# Side-chain changes in a helical minibinder for adenylate kinase

The starting design was a three-helix, 79-residue minibinder directed at adenylate kinase from an FCB group bacterium. All structures and binding outcomes described here were computed, not measured.

Target sequence: MRVTFFGPPGSGKGTQAERISEYYGLEHLSTGVLLREEIRSGSELGEIIRDTVESGRLVGDDIVNREVFGRIADVEDFLLDGYPRNIAQASDLDGYLDDLGRPLSGAVFIQVPDEEVIRRLTGRLVCACADGTRHSSGFEEGDICPECGNAFVRRIDDNREVVDNRLRQYHSLTAGLEDYYRGRLLSVDGMGSVEEVFRKLREALRPWA

Starting design: NAKIDRARELIELLQELFAENDGPFNLYKELVSLLFDEVEEIAKSSSPEDHKKIAELYRMLNAFYASILKRQKEAEAAQ

The predicted pose of the binder on its target:
């Protein structure tokens, strides 16, 4: 099984991608995984970002393509999370996988209405402790977390104006990709609990197992 | 812990690169959002002695994102 996951910010895509990858034995590859490797090892990602910025290139494509294709070269079963981000990348991925004789099974689009995304993101707070997000219900920004004694923080990228822009960018990103993947596309309802969405995704992916 | 120190170093590197360049604003905003996500992951496995440092990382990321938005707004107003 070789799949790509898409979903708006706040859809729970990352959580579901990890759970599905564990269930089906897929290697989970995401932009967050690459950044985590940089944090863990102090690798070349920082230098790549510097070169990209200094050259005036806007594109994370070269960084992501190099790392993604290098990672999947020897992997039969994987889940890509946050790639492809445009039709050119989708075409590049298909060309690469076709040359390996391991074509993509398809794309999964997690559907969450914009109103629900806005509600989820603008209503969350983060904390320095392990369960900080779960503890934030009933608190405001700046309130003291009873578990760790640090103030709850609202991420500035969860601000309503920023969230509206992130949603516009997501919809612009996916406008052509849904059509590109026609015939290889699974649309899954992202409403409900983590367990309910996992069950829907697991069942929808079963024909590709 | 080493993950917290490396996250701080990466944030500081990005701030330096951003100070030296006039964009791309969307790249830096995306990288900060990803760093927020990774700091949250670090927090999930953290111990109490690390919480103050993690709280500082959140504040650094908010301040950095705010500076990106401010400079982007200034650049747009100059057009």
């Amino acid at each position: 099984m070789r799949v790509t996951f898409f979903g708006p910010p706040g859809s729970g895509k990352g959580t579901q991608a990890e759970r599905i990858s564990e269930y089906y034995g897929l290697e989970h590859l995401s932009t967050g995984v690459l950044l985590r490797e940089e944090i863990r090892s102090g690798s070349e990602l920082g230098e790549i970002i510097r070169d990209t910025v200094e050259s005036g290139r806007l594109v994370g494509d070269d960084i992501v393509n190099r790392e993604v294709f290098g990672r999947i070269a020897d992997v039969e079963d994987f889940l890509l999370d946050g790639y492809p981000r445009n039709i050119a990348q989708a075409s590049d991925l298909d060309g690469y996988l076709d040359d390996l004789g391991r074509p993509l099974s398809g794309a999964v689009f997690i559907q969450v209405p914009d109103e629900e995304v806005i509600r989820r993101l603008t209503g969350r707070l983060v904390c320095a402790c392990a369960d900080g997000t779960r503890h934030s219900s009933g608190f405001e920004e700046g309130d003291i977390c009873p578990e760790c004694g640090n103030a709850f923080v609202r991420r500035i990228d969860d601000n309503r104006e920023v969230v509206d822009n992130r949603l516009r960018q997501y919809h612009s990103l996916t406008a052509g990709l849904e059509d590109y993947y026609r015939g290889r596309l699974l649309s899954v309802d992202g409403m409900g609990s983590v367990e309910e969405v996992f069950r829907k995704l697991r069942e929808a992916l079963r024909p590709w197992a | 812990n080493a993950k917290i120190d490396r996250a701080r170093e990466l944030i500081e590197l990005l701030q330096e690169l951003f100070a030296e360049n006039d964009g791309p604003f969307n790249l830096y905003k995306e990288l900060v959002s990803l760093l927020f996500d990774e700091v949250e992951e670090i927090a999930k496995s953290s111990s109490p002695e690390d919480h103050k440092k993690i709280a500082e990382l959140y504040r650094m990321l908010n301040a950095f994102y705010a500076s990106i938005l401010k400079r982007q707004k200034e650049a747009e107003a100059a057009q």

Binder helix 1 lay along the target from Ile39 to Val53. Helix 2 met target Thr31 and Leu35 and formed salt bridges with Arg36, Arg85 and Arg155. Helix 3 covered target Val126–Cys129 and reached Ile156 and Val162. Below, residues belong to the binder unless identified as the target's.

## 1. Glu20→Lys + Lys44→Val

Glu20 in helix 1 had no stable target contact, and Lys44 in helix 2 grazed target Ala130. Against the target, the pair made for a better predicted binder, and both changes were kept. Val44 packed against target Ala130, while Lys20 brushed target Glu54. A closer nonpolar fit or the favorable charge may have helped.

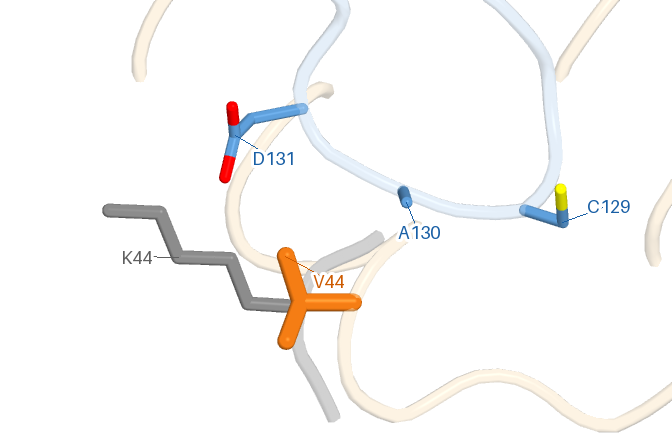
Lys44→Val beside target Cys129, Ala130 and Asp131, with the old side chain gray, the new one orange and target residues blue. Throughout, dashed lines are the polar contacts of just the one model drawn; the text follows the consensus of the predictions, so the two can differ.

## 2. Leu13→Thr + Glu30→Ser

Leu13 in helix 1 rested on target Gly46, and Glu30 in helix 2 paired with target Arg85. With these changes in place, the binder was predicted to underperform the best design so far. Neither replacement held a target contact, and the pose moved. Both were probably too short, and serine also lacked the charge.

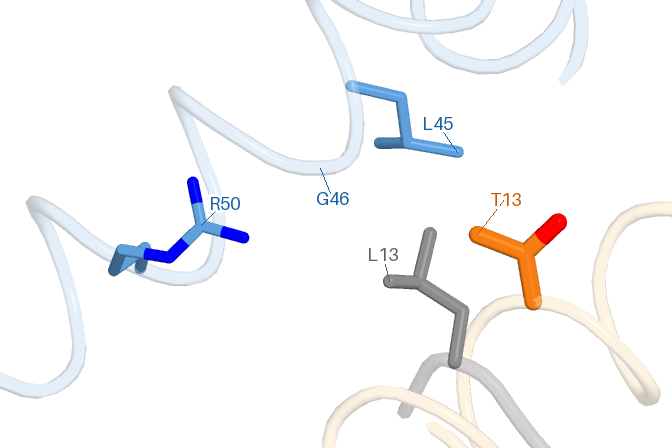
Leu13→Thr with target Leu45, Gly46 and Arg50.

## 3. Lys3→Ile + Phe36→Lys

Lys3 in helix 1 touched target Ile39, and Phe36 in helix 2 lay against target Arg155 and Asp157. In this model, the changes appeared to leave the binder far worse at binding. The mutant could not be placed reliably, so contacts offered no explanation. Exchanging a ring for a positive charge beside target Arg155 was one possible cause.

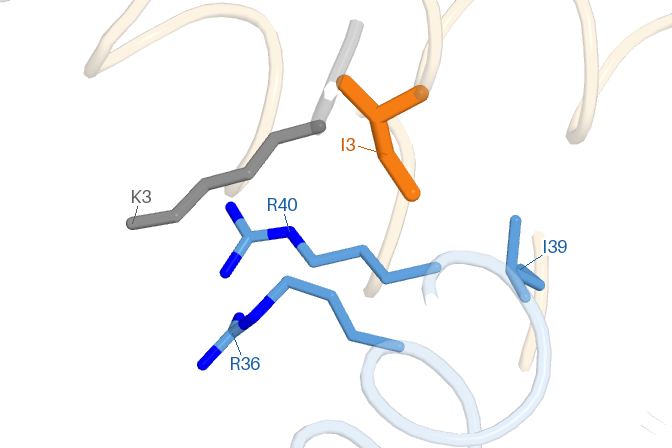
Lys3→Ile with target Arg36, Ile39 and Arg40.

## 4. Leu34→Ile + Leu69→Phe

Leu34 in helix 2 fitted against target Thr31, Gly32 and Leu35, while Leu69 in helix 3 skimmed target Ile156 and Val162. The mutant looked like a much worse predicted binder than the best design so far. Ile34 retained only target Leu35, and Phe69 grazed target Glu161. Isoleucine branches closer to the backbone and may have fitted poorly despite similar hydrophobicity.

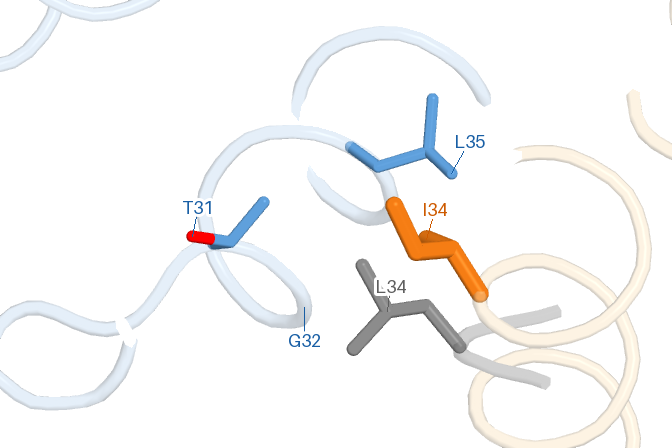
Leu34→Ile with target Thr31, Gly32 and Leu35.

## 5. Lys3→Trp + Lys20→His

Lys3 contacted target Ile39, and Lys20 lightly touched target Glu54. The pair made for essentially unchanged predicted binding and was not kept. Trp3 spread across target Arg36, Ile39 and Arg40 and hydrogen-bonded to the Arg36 backbone. His20 had no lasting contact, and Arg6 lost its hydrogen bond to target Ile39, so gains and losses may have cancelled.

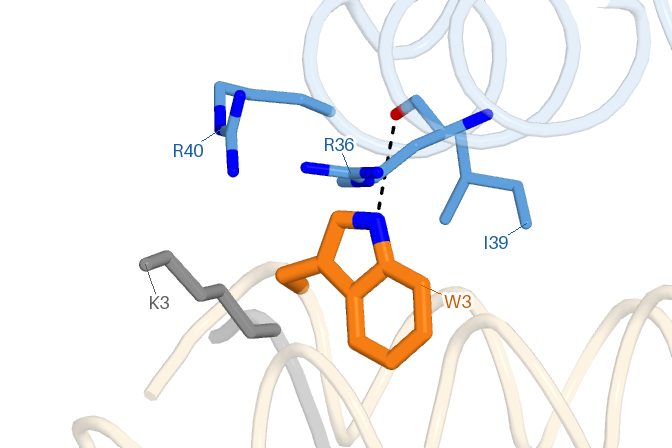
Lys3→Trp with target Arg36, Ile39 and Arg40.

## 6. Arg6→Asp + Phe36→Tyr

Arg6 in helix 1 hydrogen-bonded to the backbone of target Ile39 and Arg40, and Phe36 covered target Arg155 and Asp157. With both replaced, the binder was predicted to underperform the best design so far by a wide margin. In an altered pose, Asp6 formed salt bridges with target Arg36 and Arg40, and Tyr36 traded target Arg155 for Arg166. The new charge pairs apparently did not compensate for the lost backbone bonds and packing.

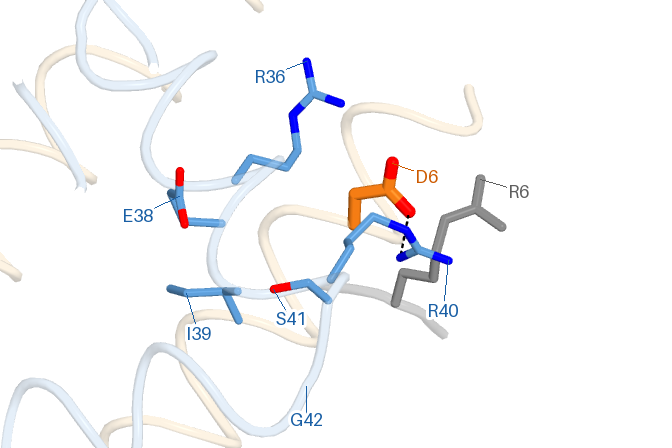
Arg6→Asp with target Arg36 and Glu38 through Gly42.

## 7. Asn21→His + Lys53→Glu

Asn21 in helix 1 just reached target Val53, and Lys53 in helix 3 had no stable target contact. In this model, the changes appeared to leave the binder better at binding, and both joined the two from mutant 1. His21 packed against target Val53 and Glu54, while Glu53 stayed off the interface. The broader histidine ring plausibly helped, although neither change was tested alone.

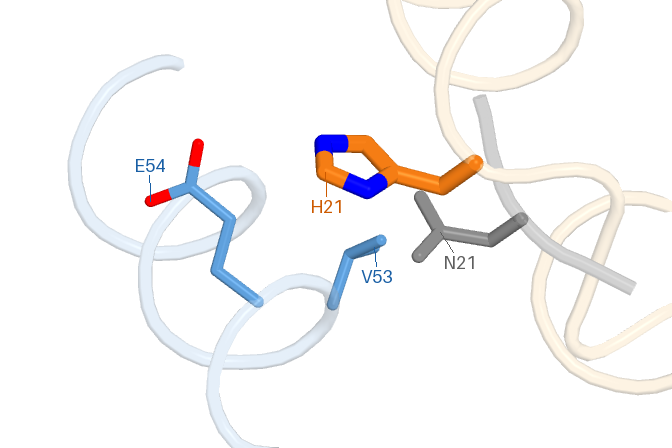
Asn21→His with target Val53 and Glu54.

## 8. Asp22→Pro + Leu34→Asp

Asp22, in the loop after helix 1, had no regular target partner, whereas Leu34 met target Thr31, Gly32 and Leu35. The mutant looked like a far worse predicted binder than the best design so far. Pro22 gained no contact, and Asp34 only grazed target Thr31 and Arg85. A short, charged side chain probably could not replace leucine's packing, and proline may have strained the loop.

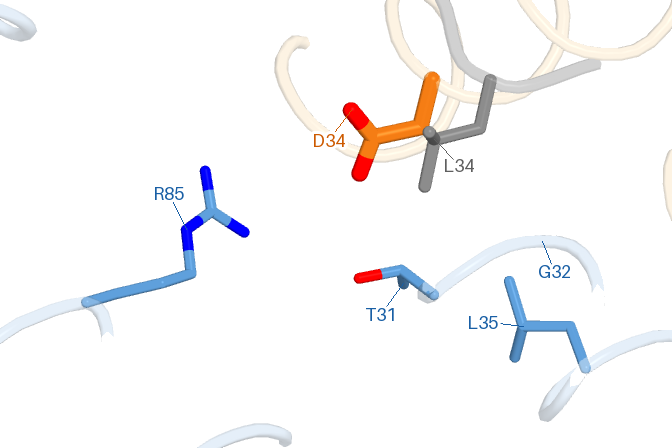
Leu34→Asp with target Thr31, Gly32, Leu35 and Arg85.

## 9. Phe36→Gly + Glu38→Phe

Phe36 lay against target Arg155 and Asp157, and Glu38 in helix 2 touched target Ile39 and formed a salt bridge with target Arg36. Against the target, the pair made for a much worse predicted binder. The pose changed, with Gly36 making only a backbone hydrogen bond to target Arg155 and Phe38 meeting target Gly32 and Leu35. Losing both ring packing and a salt bridge was the likely cost.

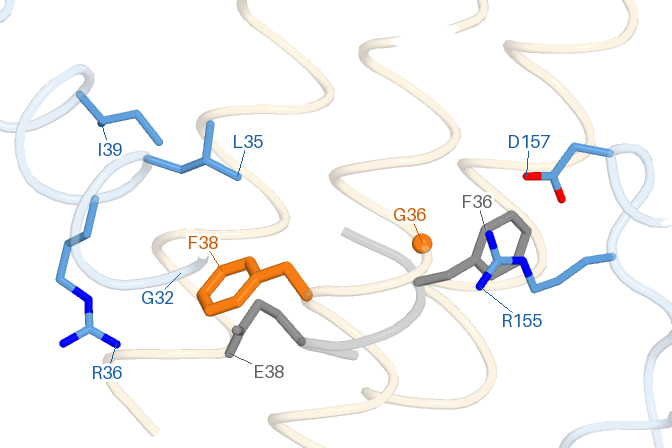
Phe36→Gly and Glu38→Phe with target Gly32, Leu35, Arg36, Ile39, Arg155 and Asp157.

## 10. Gly23→Ser + Pro24→Leu

In the loop between helices 1 and 2, Gly23 held no target contact and Pro24 brushed target Val53. With these changes, the binder was predicted to fall far short of the best design so far. Leu24 packed against target Val53 and Ser23 gained no partner, but the binder shifted and lost helix 1 contacts. Glycine and proline may have shaped the turn that positioned the helices.

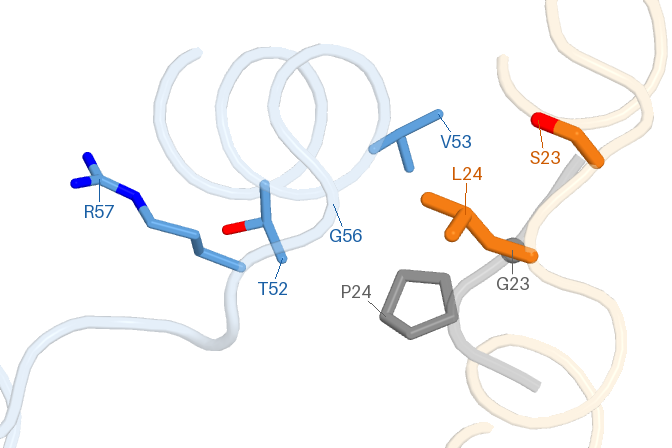
Gly23→Ser and Pro24→Leu with target Thr52, Val53, Gly56 and Arg57.

## 11. Leu31→Gln + Ala43→Glu

In helix 2, Leu31 contacted target Ile49, and Ala43 skimmed target Cys127, Ala128 and Ala130. In this model, the changes appeared to leave the binder much worse at binding. In a displaced pose, Gln31 merely grazed target Val59, and Glu43 pressed against target Ala128 and Cys129. Glutamine probably suited the hydrophobic site poorly, and glutamate may have needed more room than alanine.

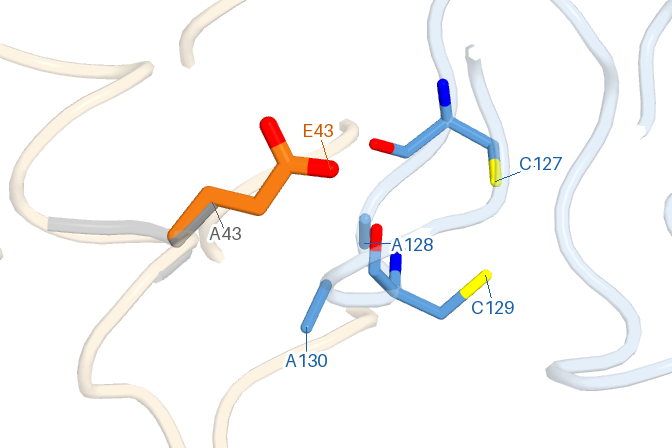
Ala43→Glu with target Cys127 through Ala130, the old binder superimposed on the new pose.

## 12. Leu14→Ile + Tyr58→Gln

Leu14 in helix 1 touched target Ile49. Tyr58 in helix 3 covered target Val126, Cys127 and Val153 and hydrogen-bonded to the Cys127 backbone. The mutant looked like a far worse predicted binder than the best design so far. Ile14 lost its contact, and Gln58 only skimmed target Val126–Ala128. Thinner hydrophobic packing at two separate sites probably contributed.

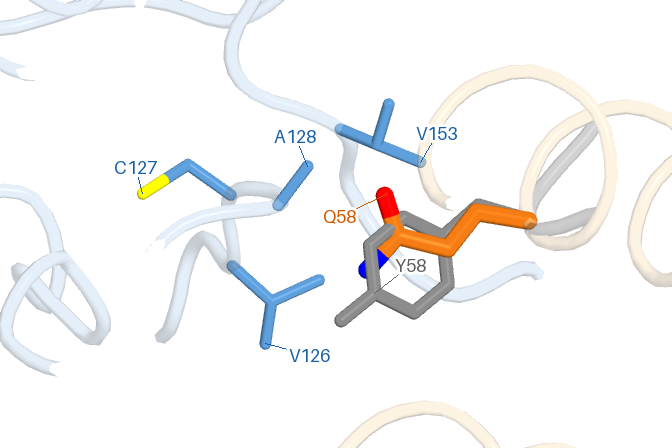
Tyr58→Gln with target Val126, Cys127, Ala128 and Val153.

## 13. Leu13→Gln + Leu34→Trp

Leu13 rested on target Gly46, and Leu34 on target Thr31, Gly32 and Leu35. The pair made for a much worse predicted binder. Gln13 lost its contact, and Trp34 kept target Thr31 and Leu35 but not Gly32. All three replacements of Leu34 had lost this glycine contact, suggesting a need for leucine's shape, although each came with a second change.

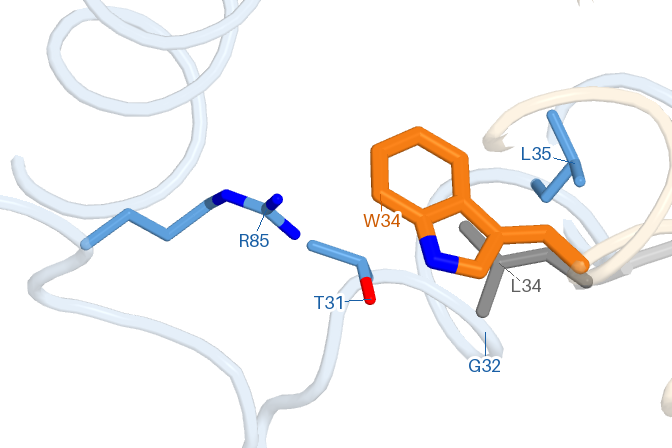
Leu34→Trp with target Thr31, Gly32, Leu35 and Arg85.

## 14. Leu13→Glu + His21→Asn

Leu13 contacted target Gly46, and His21 lay against target Val53 and Glu54. With both replaced, the binder was predicted to trail the best design so far by a large margin. The pose moved, Glu13 brushed target Gly42 and Leu45, and the restored Asn21 held no contact. Like threonine and glutamine, glutamate probably lacked the nonpolar surface to cover target Gly46.

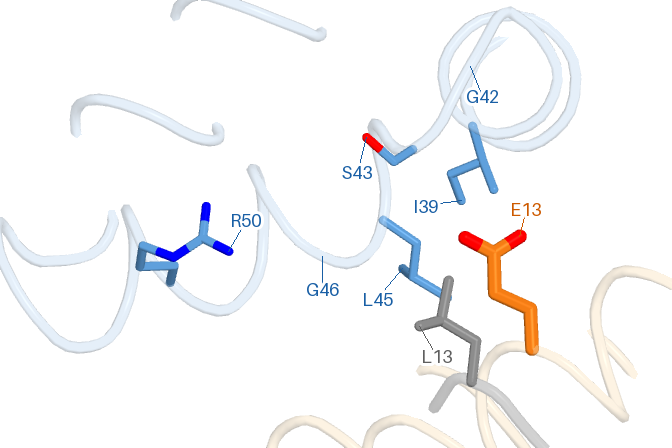
Leu13→Glu with target Ile39, Gly42, Ser43, Leu45, Gly46 and Arg50.

## 15. Asn26→Tyr + Tyr58→Phe

Asn26 in helix 2 grazed target Gln169, and Tyr58 covered target Val126, Cys127 and Val153, with a hydrogen bond to the Cys127 backbone. In this model, the changes appeared to leave the binder far worse at binding. The binder shifted, Tyr26 met target Leu58, and Phe58 retained only target Val126. The missing hydroxyl may have mattered, but the bulkier Tyr26 could also have displaced the binder.

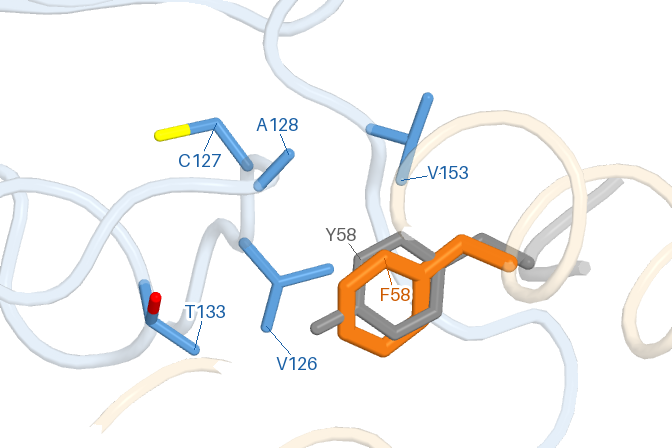
Tyr58→Phe with target Val126, Cys127, Ala128, Thr133 and Val153.

## Final design and target preferences

Mutant 7 was the best overall, carrying Glu20→Lys + Asn21→His + Lys44→Val + Lys53→Glu. It was predicted to bind better than the starting design, with a confidently modelled interface.

Final sequence: NAKIDRARELIELLQELFAKHDGPFNLYKELVSLLFDEVEEIAVSSSPEDHKEIAELYRMLNAFYASILKRQKEAEAAQ

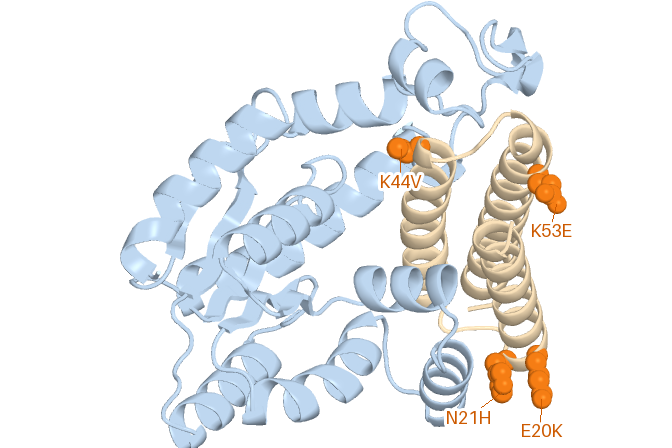
The final complex, with the target pale blue, the binder pale orange and side chains differing from the start as orange spheres.

Because changes came in pairs, single-position preferences remained inferences. The predictions favored leucines at binder positions 13, 14, 31 and 34, facing target Gly46, Ile49 and Thr31–Leu35. They also favored Phe36 against target Arg155 and Asp157, Tyr58 for packing and hydrogen bonding near target Cys127, and Arg6 for bonds to the target backbone. Acidic side chains at 30, 37, 38 and 40 complemented target Arg85, Arg155 and Arg36.

Predicted gains accompanied added packing at peripheral sites, from His21 and Val44, while position 3 tolerated tryptophan. The predictions argued against polar or differently shaped replacements for the interface leucines, replacing either aromatic anchor, reversing the charge at position 6, and altering the Gly23–Pro24 turn.